Tuning a nanobody to a basic and hydrophobic site on a DUF5611 protein

A surface that mixes exposed hydrocarbon with positive charge poses two problems: a binder must cover the nonpolar side chains closely while accommodating the arginines and lysines beside them. Here that surface is formed by helices, strands and loops of a DUF5611 domain-containing protein from Cuniculiplasma, and the binder is a nanobody. All structures and effects described are predicted by modelling, and none has been checked in the laboratory.

Target sequence: MREYPVKKGYKTDVSTVMEKVGKFAKDAKANGEIITFTLPGLKKVDVECGKKNLFISTETDETYKEPMNSIKIFNNLLLELTGFDSKERKKRFSKL

Starting nanobody: EVQLVESGGGLVQAGGSLRLSCVASGIDLGGRNVAWYRQPPGNERDWVATIYEILRFYADSVKGRFTVSRDNAKNTLYLQMNSLEPEDTATYYCWDIDEDIWGQGTLVTVSS

Folding the sequences together gives this model.
């Protein structure tokens, strides 16, 4: 899993994160602090709700052929969850 | 100056393995949208794999056999190629999609 910093004022509790994930995926399920769902091109996304940050892992759907669409959706998800867009993550967190 | 330099190509027999490297200078590859493409002799460039943050995507022709990875400390992108077939013969390029920068390529030849 990779650590994703969260902008000040964004909450990382399971119920808040689950509600936000629900805007992107209707199959989301929580097991403890981990929310599991799918996205176009990603057959598994796990979001672990940490105290201050989120921890995320993915498994690619090997049949999916539009990686740019998956990247776009993933960026929109991360903006909703963390408050940082892709530009800010590259600038601030490329070493994580 | 921003550069991408591929290496690790060579001649290998069918069923063999190679590991290609793409070393970046002048930019930090972390968090960037980076891809491997290949150009078979006399053909157009074909997409092979893409890495973006934790996301990894593969063309149908290589999935299960090729693995893309990144070492941020070495600013290096890797392509591990297993179970190579003669149809994998090509010049392999890495491409920083965000900056539209290509490497010079490294030749892979897979013999029967």
């Amino acid at each position: 899993m990779r650590e994703y910093p969260v902008k000040k004022g964004y909450k990382t509790d399971v119920s808040t994160v689950m509600e936000k994930v629900g805007k992107f995926a209707k199959d989301a399920k929580a097991n403890g602090e981990i929310i599991t769902f799918t996205l176009p091109g990603l057959k598994k996304v796990d979001v672990e709700c940490g105290k201050k940050n989120l921890f995320i892992s993915t498994e690619t759907d090997e049949t999916y052929k539009e990686p740019m669409n998956s990247i776009k959706i993933f960026n929109n998800l991360l903006l909703e969850l963390t408050g940082f867009d892709s530009k800010e993550r590259k600038k601030r967190f490329s070493k994580l | 100056e921003v550069q991408l330099v591929e290496s690790g190509g060579g001649l290998v027999q069918a069923g063999g393995s190679l590991r290609l490297s793409c070393v970046a200078s002048g930019i930090d590859l972390g968090g960037r949208n980076v891809a491997w493409y290949r150009q078979p002799p006399g053909n157009e460039r074909d997409w092979v794999a893409t890495i973006y943050e934790i996301l990894r995507f593969y063309a149908d022709s290589v999935k299960g056999r090729f693995t893309v990875s990144r070492d941020n400390a070495k600013n290096t992108l890797y392509l591990q190629m297993n179970s190579l077939e003669p149809e994998d013969t090509a010049t392999y390029y890495c491409w920083d999609i965000d900056e539209d920068i290509w490497g010079q390529g490294t030749l892979v030849t897979v013999s029967s």

Numbering is sequential along each chain, not by an antibody scheme. Substitutions are always in the nanobody, and each variant is built on and compared with the baseline, the best design so far. At the start, CDR2 makes most of the contacts, with CDR1, CDR3 and the framework supplying the rest.

The first variant is E53W+I54V+F57L, all in CDR2. E53 forms salt bridges with target R2 and R89 and a hydrogen bond with Y4. I54 rests against target R2, I56, S57, T58 and F74, while F57 covers target L42, T60, P67, S70 and I71. The variant ranks far lower, and no reliable complex emerges. Losing a paired charge while shrinking two packing side chains could explain this, but the effects cannot be separated.

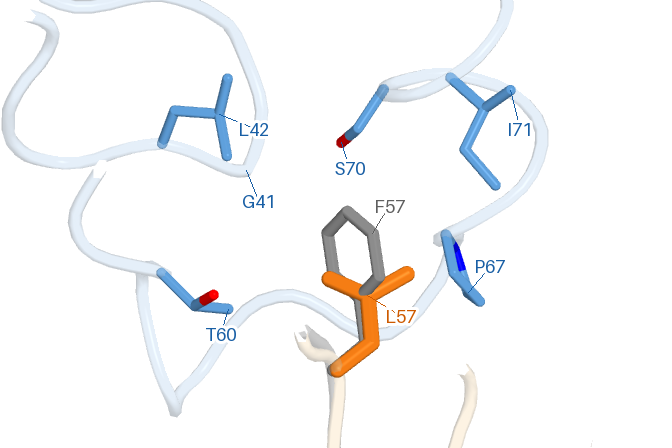
F57L, with the variant laid onto the earlier pose, shows the old side chain in gray, the new in orange and target L42, T60, P67, S70 and I71 in blue. These views use one predicted model apiece and draw its polar contacts as dashes; the text follows the consensus of the predictions, so the two can differ.

I54W alone puts a large indole where isoleucine sits between the target's strands and its helical F74. Predicted affinity is much lower, and the binding mode becomes uncertain. The space probably cannot hold so large a ring.

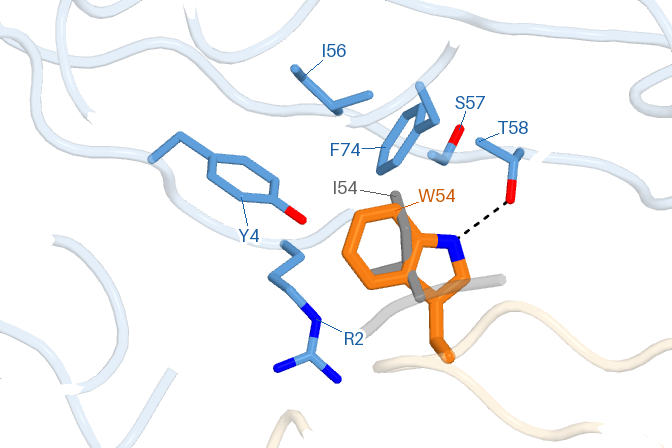
I54W is shown with target R2, Y4, I56, S57, T58 and F74.

D28T+I54Q+F57I changes the same two packing residues along with D28 in CDR1, which hydrogen-bonds to target S94 and pairs with K95. It ranks far below the baseline and cannot be placed reliably. Glutamine would bring a polar amide against target I56 and F74, one possible cost among several.

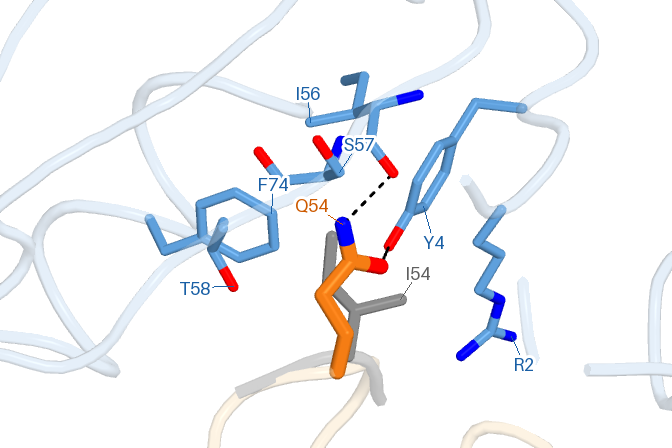
I54Q is shown with target R2, Y4, I56, S57, T58 and F74.

In G31E+N33Y+F57L, the two CDR1 positions start with little contact: G31 grazes target K90, and N33 grazes M68 and I71. F57 again gives up its ring. This variant ranks lower. E31 pairs with target R2 and meets K90 and F93, and Y33 lies against M68 and I71, but L57 keeps only P67 and I71. The nanobody also loses its D28 hydrogen bond to target S94 and its E53 salt bridge to R2. The new contacts apparently do not repay the losses.

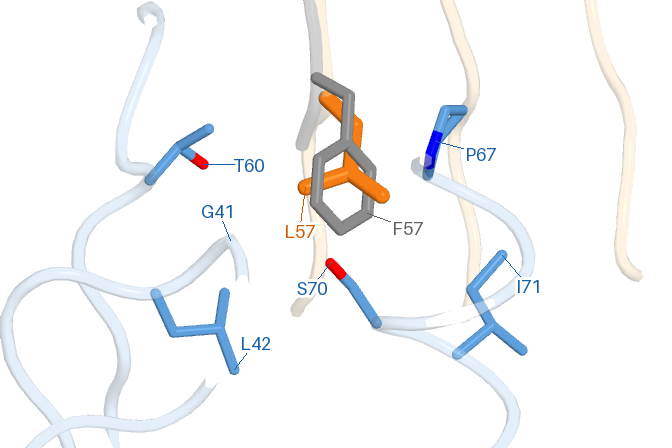
F57L is shown with target G41, L42, T60, P67, S70 and I71.

D28Y+E53Y+L55Y places tyrosines at the two paired acids and at L55, which nestles against target L42, T58, I71 and F74. Predicted affinity falls sharply, with no dependable model of the complex. Lost charge pairing and crowding are both plausible causes.

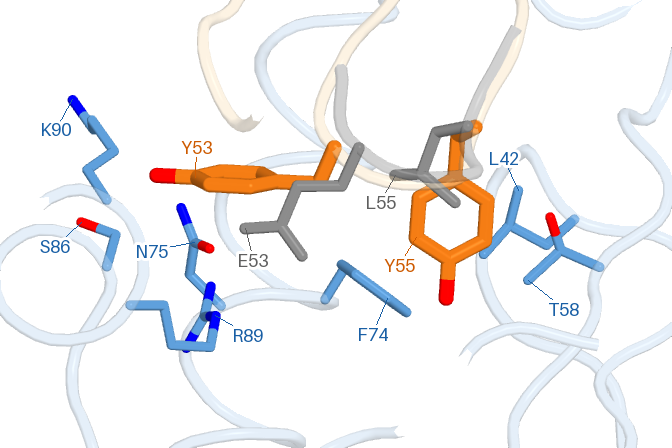
E53Y and L55Y, laid onto the earlier pose, are shown with target L42, T58, F74, N75, S86, R89 and K90.

D28E+L55I+F57K lengthens the acid beside target K95, moves the branch point of the leucine facing F74, and puts lysine in place of the ring over P67 and I71. The result ranks far lower and has no well-defined position on the target. A charge on that nonpolar patch is a likely penalty, though the subtler substitutions may also matter.

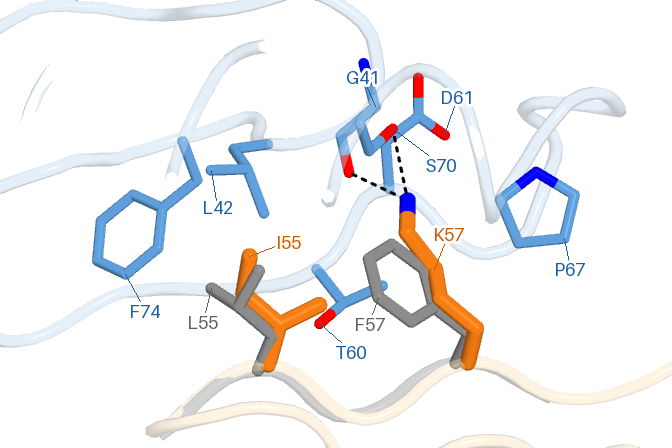
F57K and L55I are shown with target G41, L42, T60, D61, P67, S70 and F74.

T50H+I54Y+Y58N also lies in CDR2. T50 only brushes target I71 and the nanobody's Y58 has no lasting contact, whereas I54 lies against the target's strands. Predicted affinity is far lower, and the complex is again unresolved. The tyrosine may crowd position 54 as tryptophan seemed to, although it is not isolated here.

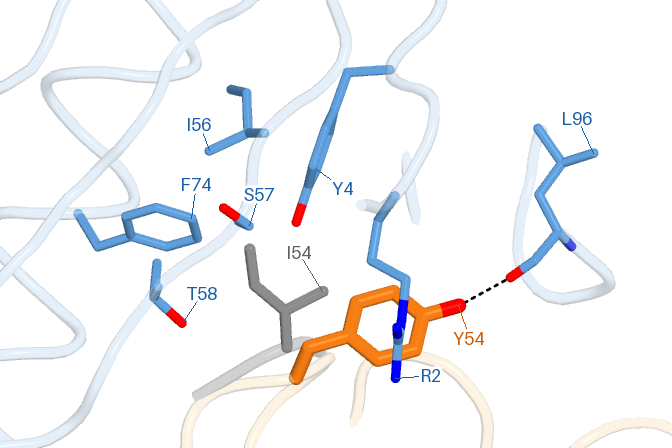
I54Y is shown with target R2, Y4, I56, S57, T58, F74 and L96.

R32L removes a CDR1 arginine that leans against target K90. The variant ranks higher and becomes the baseline. L32 makes no persistent contact itself. The nanobody's E53 gains packing with target F74 and F93 while losing its salt bridge to R2, and the D28 hydrogen bond to target S94 goes too. The benefit may come from taking a positive charge away from a lysine, which shows that a contact need not be favorable.

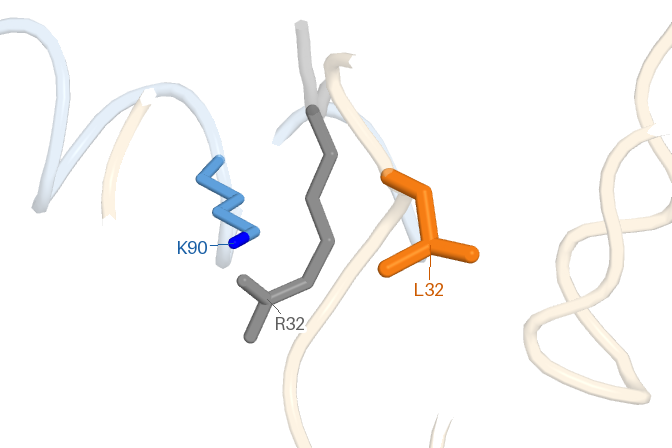
R32L is shown with target K90.

L55V shortens the leucine that touches target L42, T58, I71 and F74. Predicted affinity is lower. Valine still reaches L42 and F74 but loses T58 and I71, and the nanobody's E53 slips off target F93. As this is a single substitution, it suggests that leucine's reach and shape matter beyond being nonpolar.

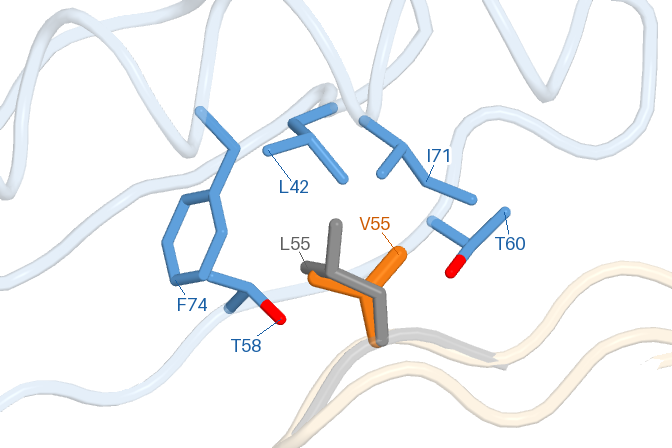
L55V is shown with target L42, T58, T60, I71 and F74.

Y52A+E53R+I54L alters three neighbors. Y52 lies against target I71 and N75 and hydrogen-bonds to the latter, E53 engages Y4, F74, R89 and F93, and I54 fills its place by the strands. The variant ranks much lower, without a trustworthy binding mode. Arginine at 53 would face the target's own arginines, and alanine cannot supply the ring or hydroxyl of Y52, so either could be costly.

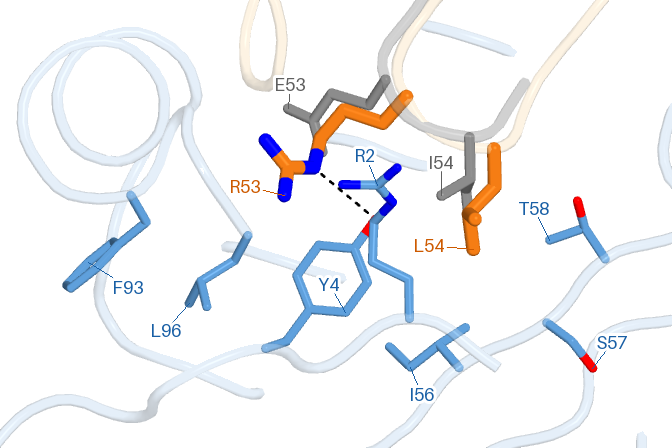
I54L and E53R are shown with target R2, Y4, I56, S57, T58, F93 and L96.

G30S+I54L+D96L combines that leucine with changes at two marginal positions: G30 in CDR1 skims target K90 and S94, and D96 in CDR3 skims K90. Predicted affinity comes out lower. L54 is accommodated, trading target I56 for Y4, while S30 stays peripheral and the nanobody's L96 makes no stable contact. L32 now meets target K90, but D98 loses its salt bridge to that lysine and E53 loses F74. Altered packing and weaker charge pairing may both contribute.

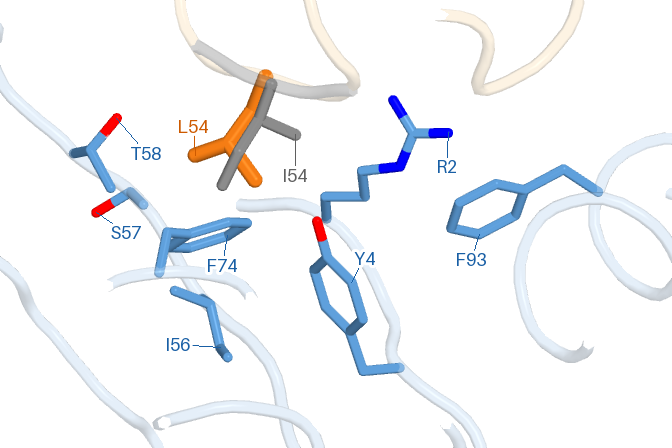
I54L is shown with target R2, Y4, I56, S57, T58, F74 and F93.

In L29S+E53D+R56L, L29 of CDR1 has no regular target partner, E53 pairs with target R89 but no longer with R2, and R56 hydrogen-bonds to target T60 through its backbone. Predicted affinity is higher, so all three substitutions join the baseline. D53 bridges both R2 and R89, keeps the Y4 hydrogen bond, and lies against Y4 and F74. L56 preserves the backbone bond, and S29 lightly contacts target K90, K91 and S94. The shorter acid may fit better between the arginines, and removing R56 reduces positive charge, but no single substitution can be credited.

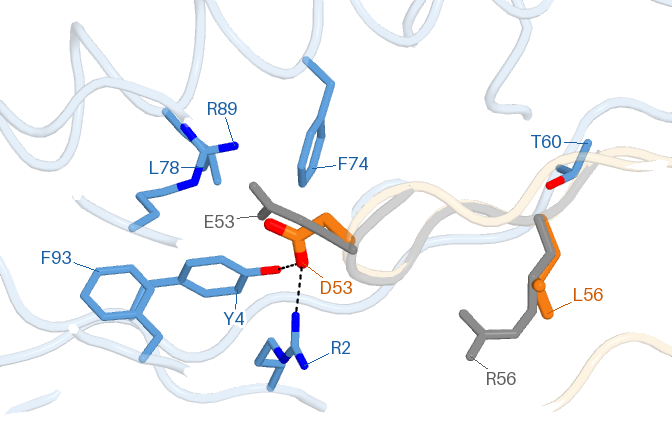
E53D and R56L are shown with target R2, Y4, T60, F74, L78, R89 and F93.

G30P replaces a glycine whose backbone now hydrogen-bonds to target S94. The ranking is essentially unchanged, and the baseline stays. Proline rests against S94 instead, apparently an even exchange.

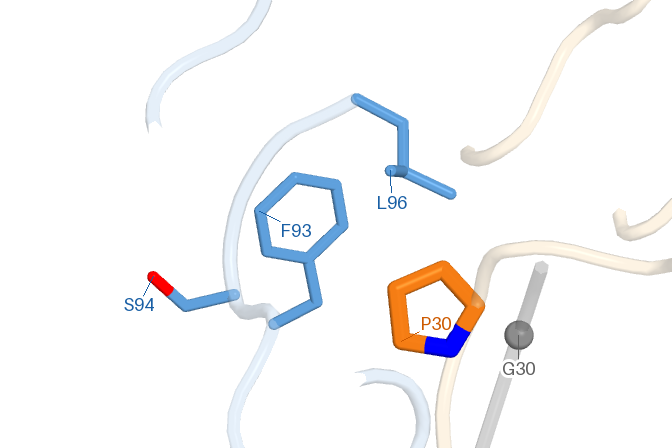
G30P is shown with target F93, S94 and L96.

D53Y+I54L+F57M replaces the acid between target R2 and R89, the isoleucine by F74, and the ring now covering T60, P67 and S70. This variant ranks far lower and yields no credible complex. Leucine at 54 has allowed a defined complex before, which casts suspicion on the other two substitutions. Every variant so far without an acid at 53 has fared this way, though each carried other changes.

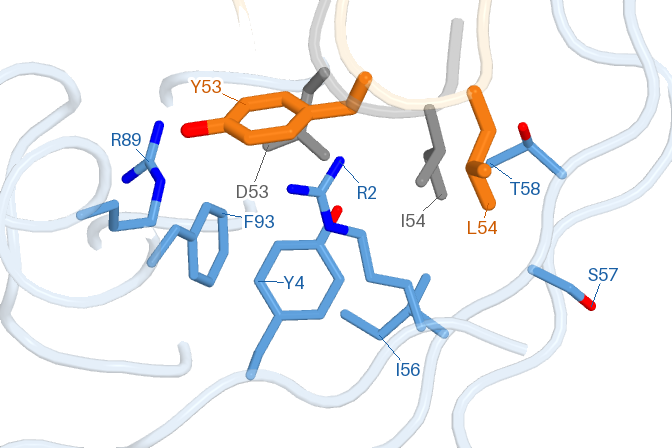
D53Y and I54L are shown with target R2, Y4, I56, S57, T58, R89 and F93.

I54V+L56P+D96E trims the isoleucine against the strands, puts proline where the backbone binds target T60, and lengthens D96, which currently has no steady partner. Predicted affinity drops steeply. V54 loses target I56 and S57 but gains a backbone bond to T58, P56 keeps the T60 bond, and E96 pairs with target K90. CDR1 adds contacts with target R2, K90 and S94, yet framework W47 leaves target P67 and D53 loses R89. The binder seems to shift at the expense of central contacts, though that does not fully explain so large a drop.

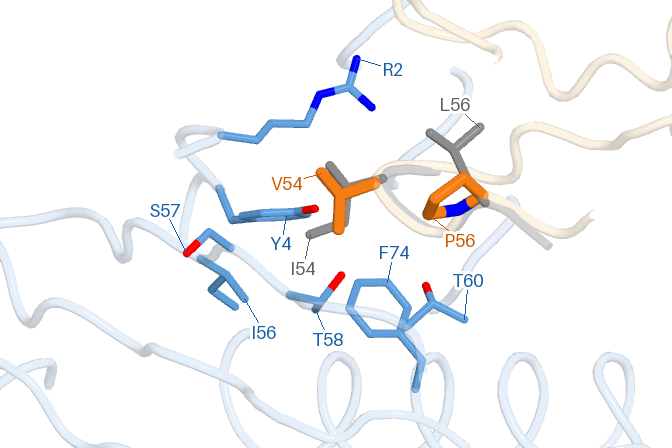
I54V and L56P are shown with target R2, Y4, I56, S57, T58, T60 and F74.

G30P+N33D+L56T changes two residues that bind through their backbones, G30 to target S94 and L56 to target T60, plus N33, which has no consistent contact here. It ranks higher and is carried forward. D33 forms a salt bridge with target K90, P30 lies against the same lysine, and T56 retains the backbone bond. A close approach between the nanobody's R70 and target R2, both positive, also disappears. Since G30P alone made little difference, the new charge pair is an attractive explanation, but threonine or the combination may contribute.

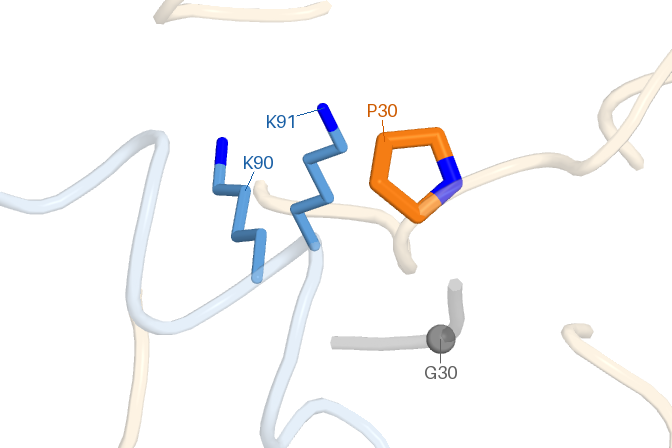
G30P, with the old binder laid onto the new pose, is shown with target K90 and K91.

P30M+F57M+D98N replaces the proline against target K90, the ring over T60, P67, S70 and I71, and the CDR3 aspartate paired with K90. The variant ranks far lower. M30 merely grazes target S94, M57 keeps only P67 and I71, and neutral N98 forms no salt bridge. In addition, D33 loses its packing against target K90, D53 its pairing with R89, and I97 its contact with M68. Weakening the charged and nonpolar regions together probably accounts for the decline.

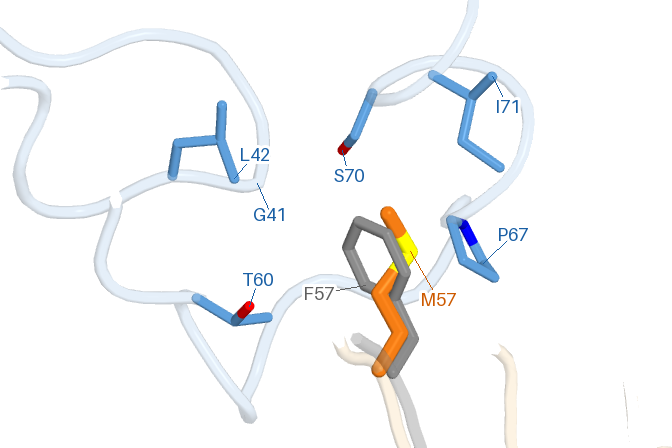
F57M is shown with target G41, L42, T60, P67, S70 and I71.

The best design overall carries L29S+G30P+R32L+N33D+E53D+R56T. Its predicted affinity is far higher than that of the starting nanobody, and its interface is modelled with confidence.

Final nanobody: EVQLVESGGGLVQAGGSLRLSCVASGIDSPGLDVAWYRQPPGNERDWVATIYDILTFYADSVKGRFTVSRDNAKNTLYLQMNSLEPEDTATYYCWDIDEDIWGQGTLVTVSS

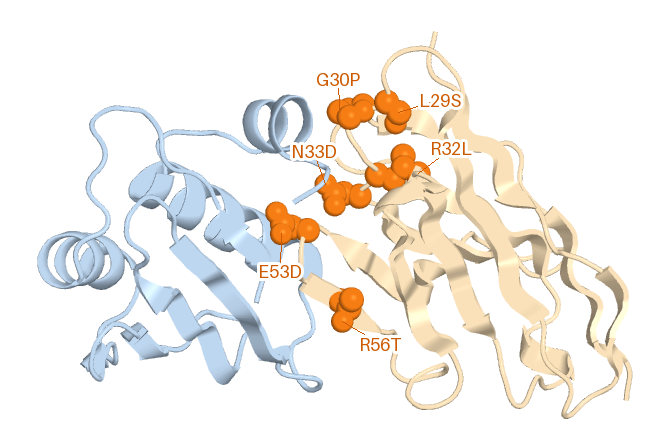
The final complex is shown with the target in pale blue, the nanobody in pale orange and the side chains that differ from the start as orange spheres.

The predictions favor keeping the CDR2 core and adjusting the charge around it. The nanobody's I54 fits between the target's strands and F74, L55 reaches target L42, T58, I71 and F74, and F57 spreads over target T60, P67, S70 and I71. Single substitutions argue against tryptophan at 54 and valine at 55, while the case for phenylalanine at 57 rests on combined variants. Y52 supplies a ring and a hydrogen bond at target I71 and N75, with W47 and I97 covering target P67 and M68. Position 56 binds through its backbone and accepts varied side chains.

For the basic part of the site, the models favor an acid at 53, aspartate in the best design, facing target R2, Y4 and R89, along with aspartates at 33 and 98 beside target K90 and a neutral residue at 32. They disfavor positive charge near these target residues, bulky rings at 53 to 55, and new contacts at the rim that come at the cost of the core.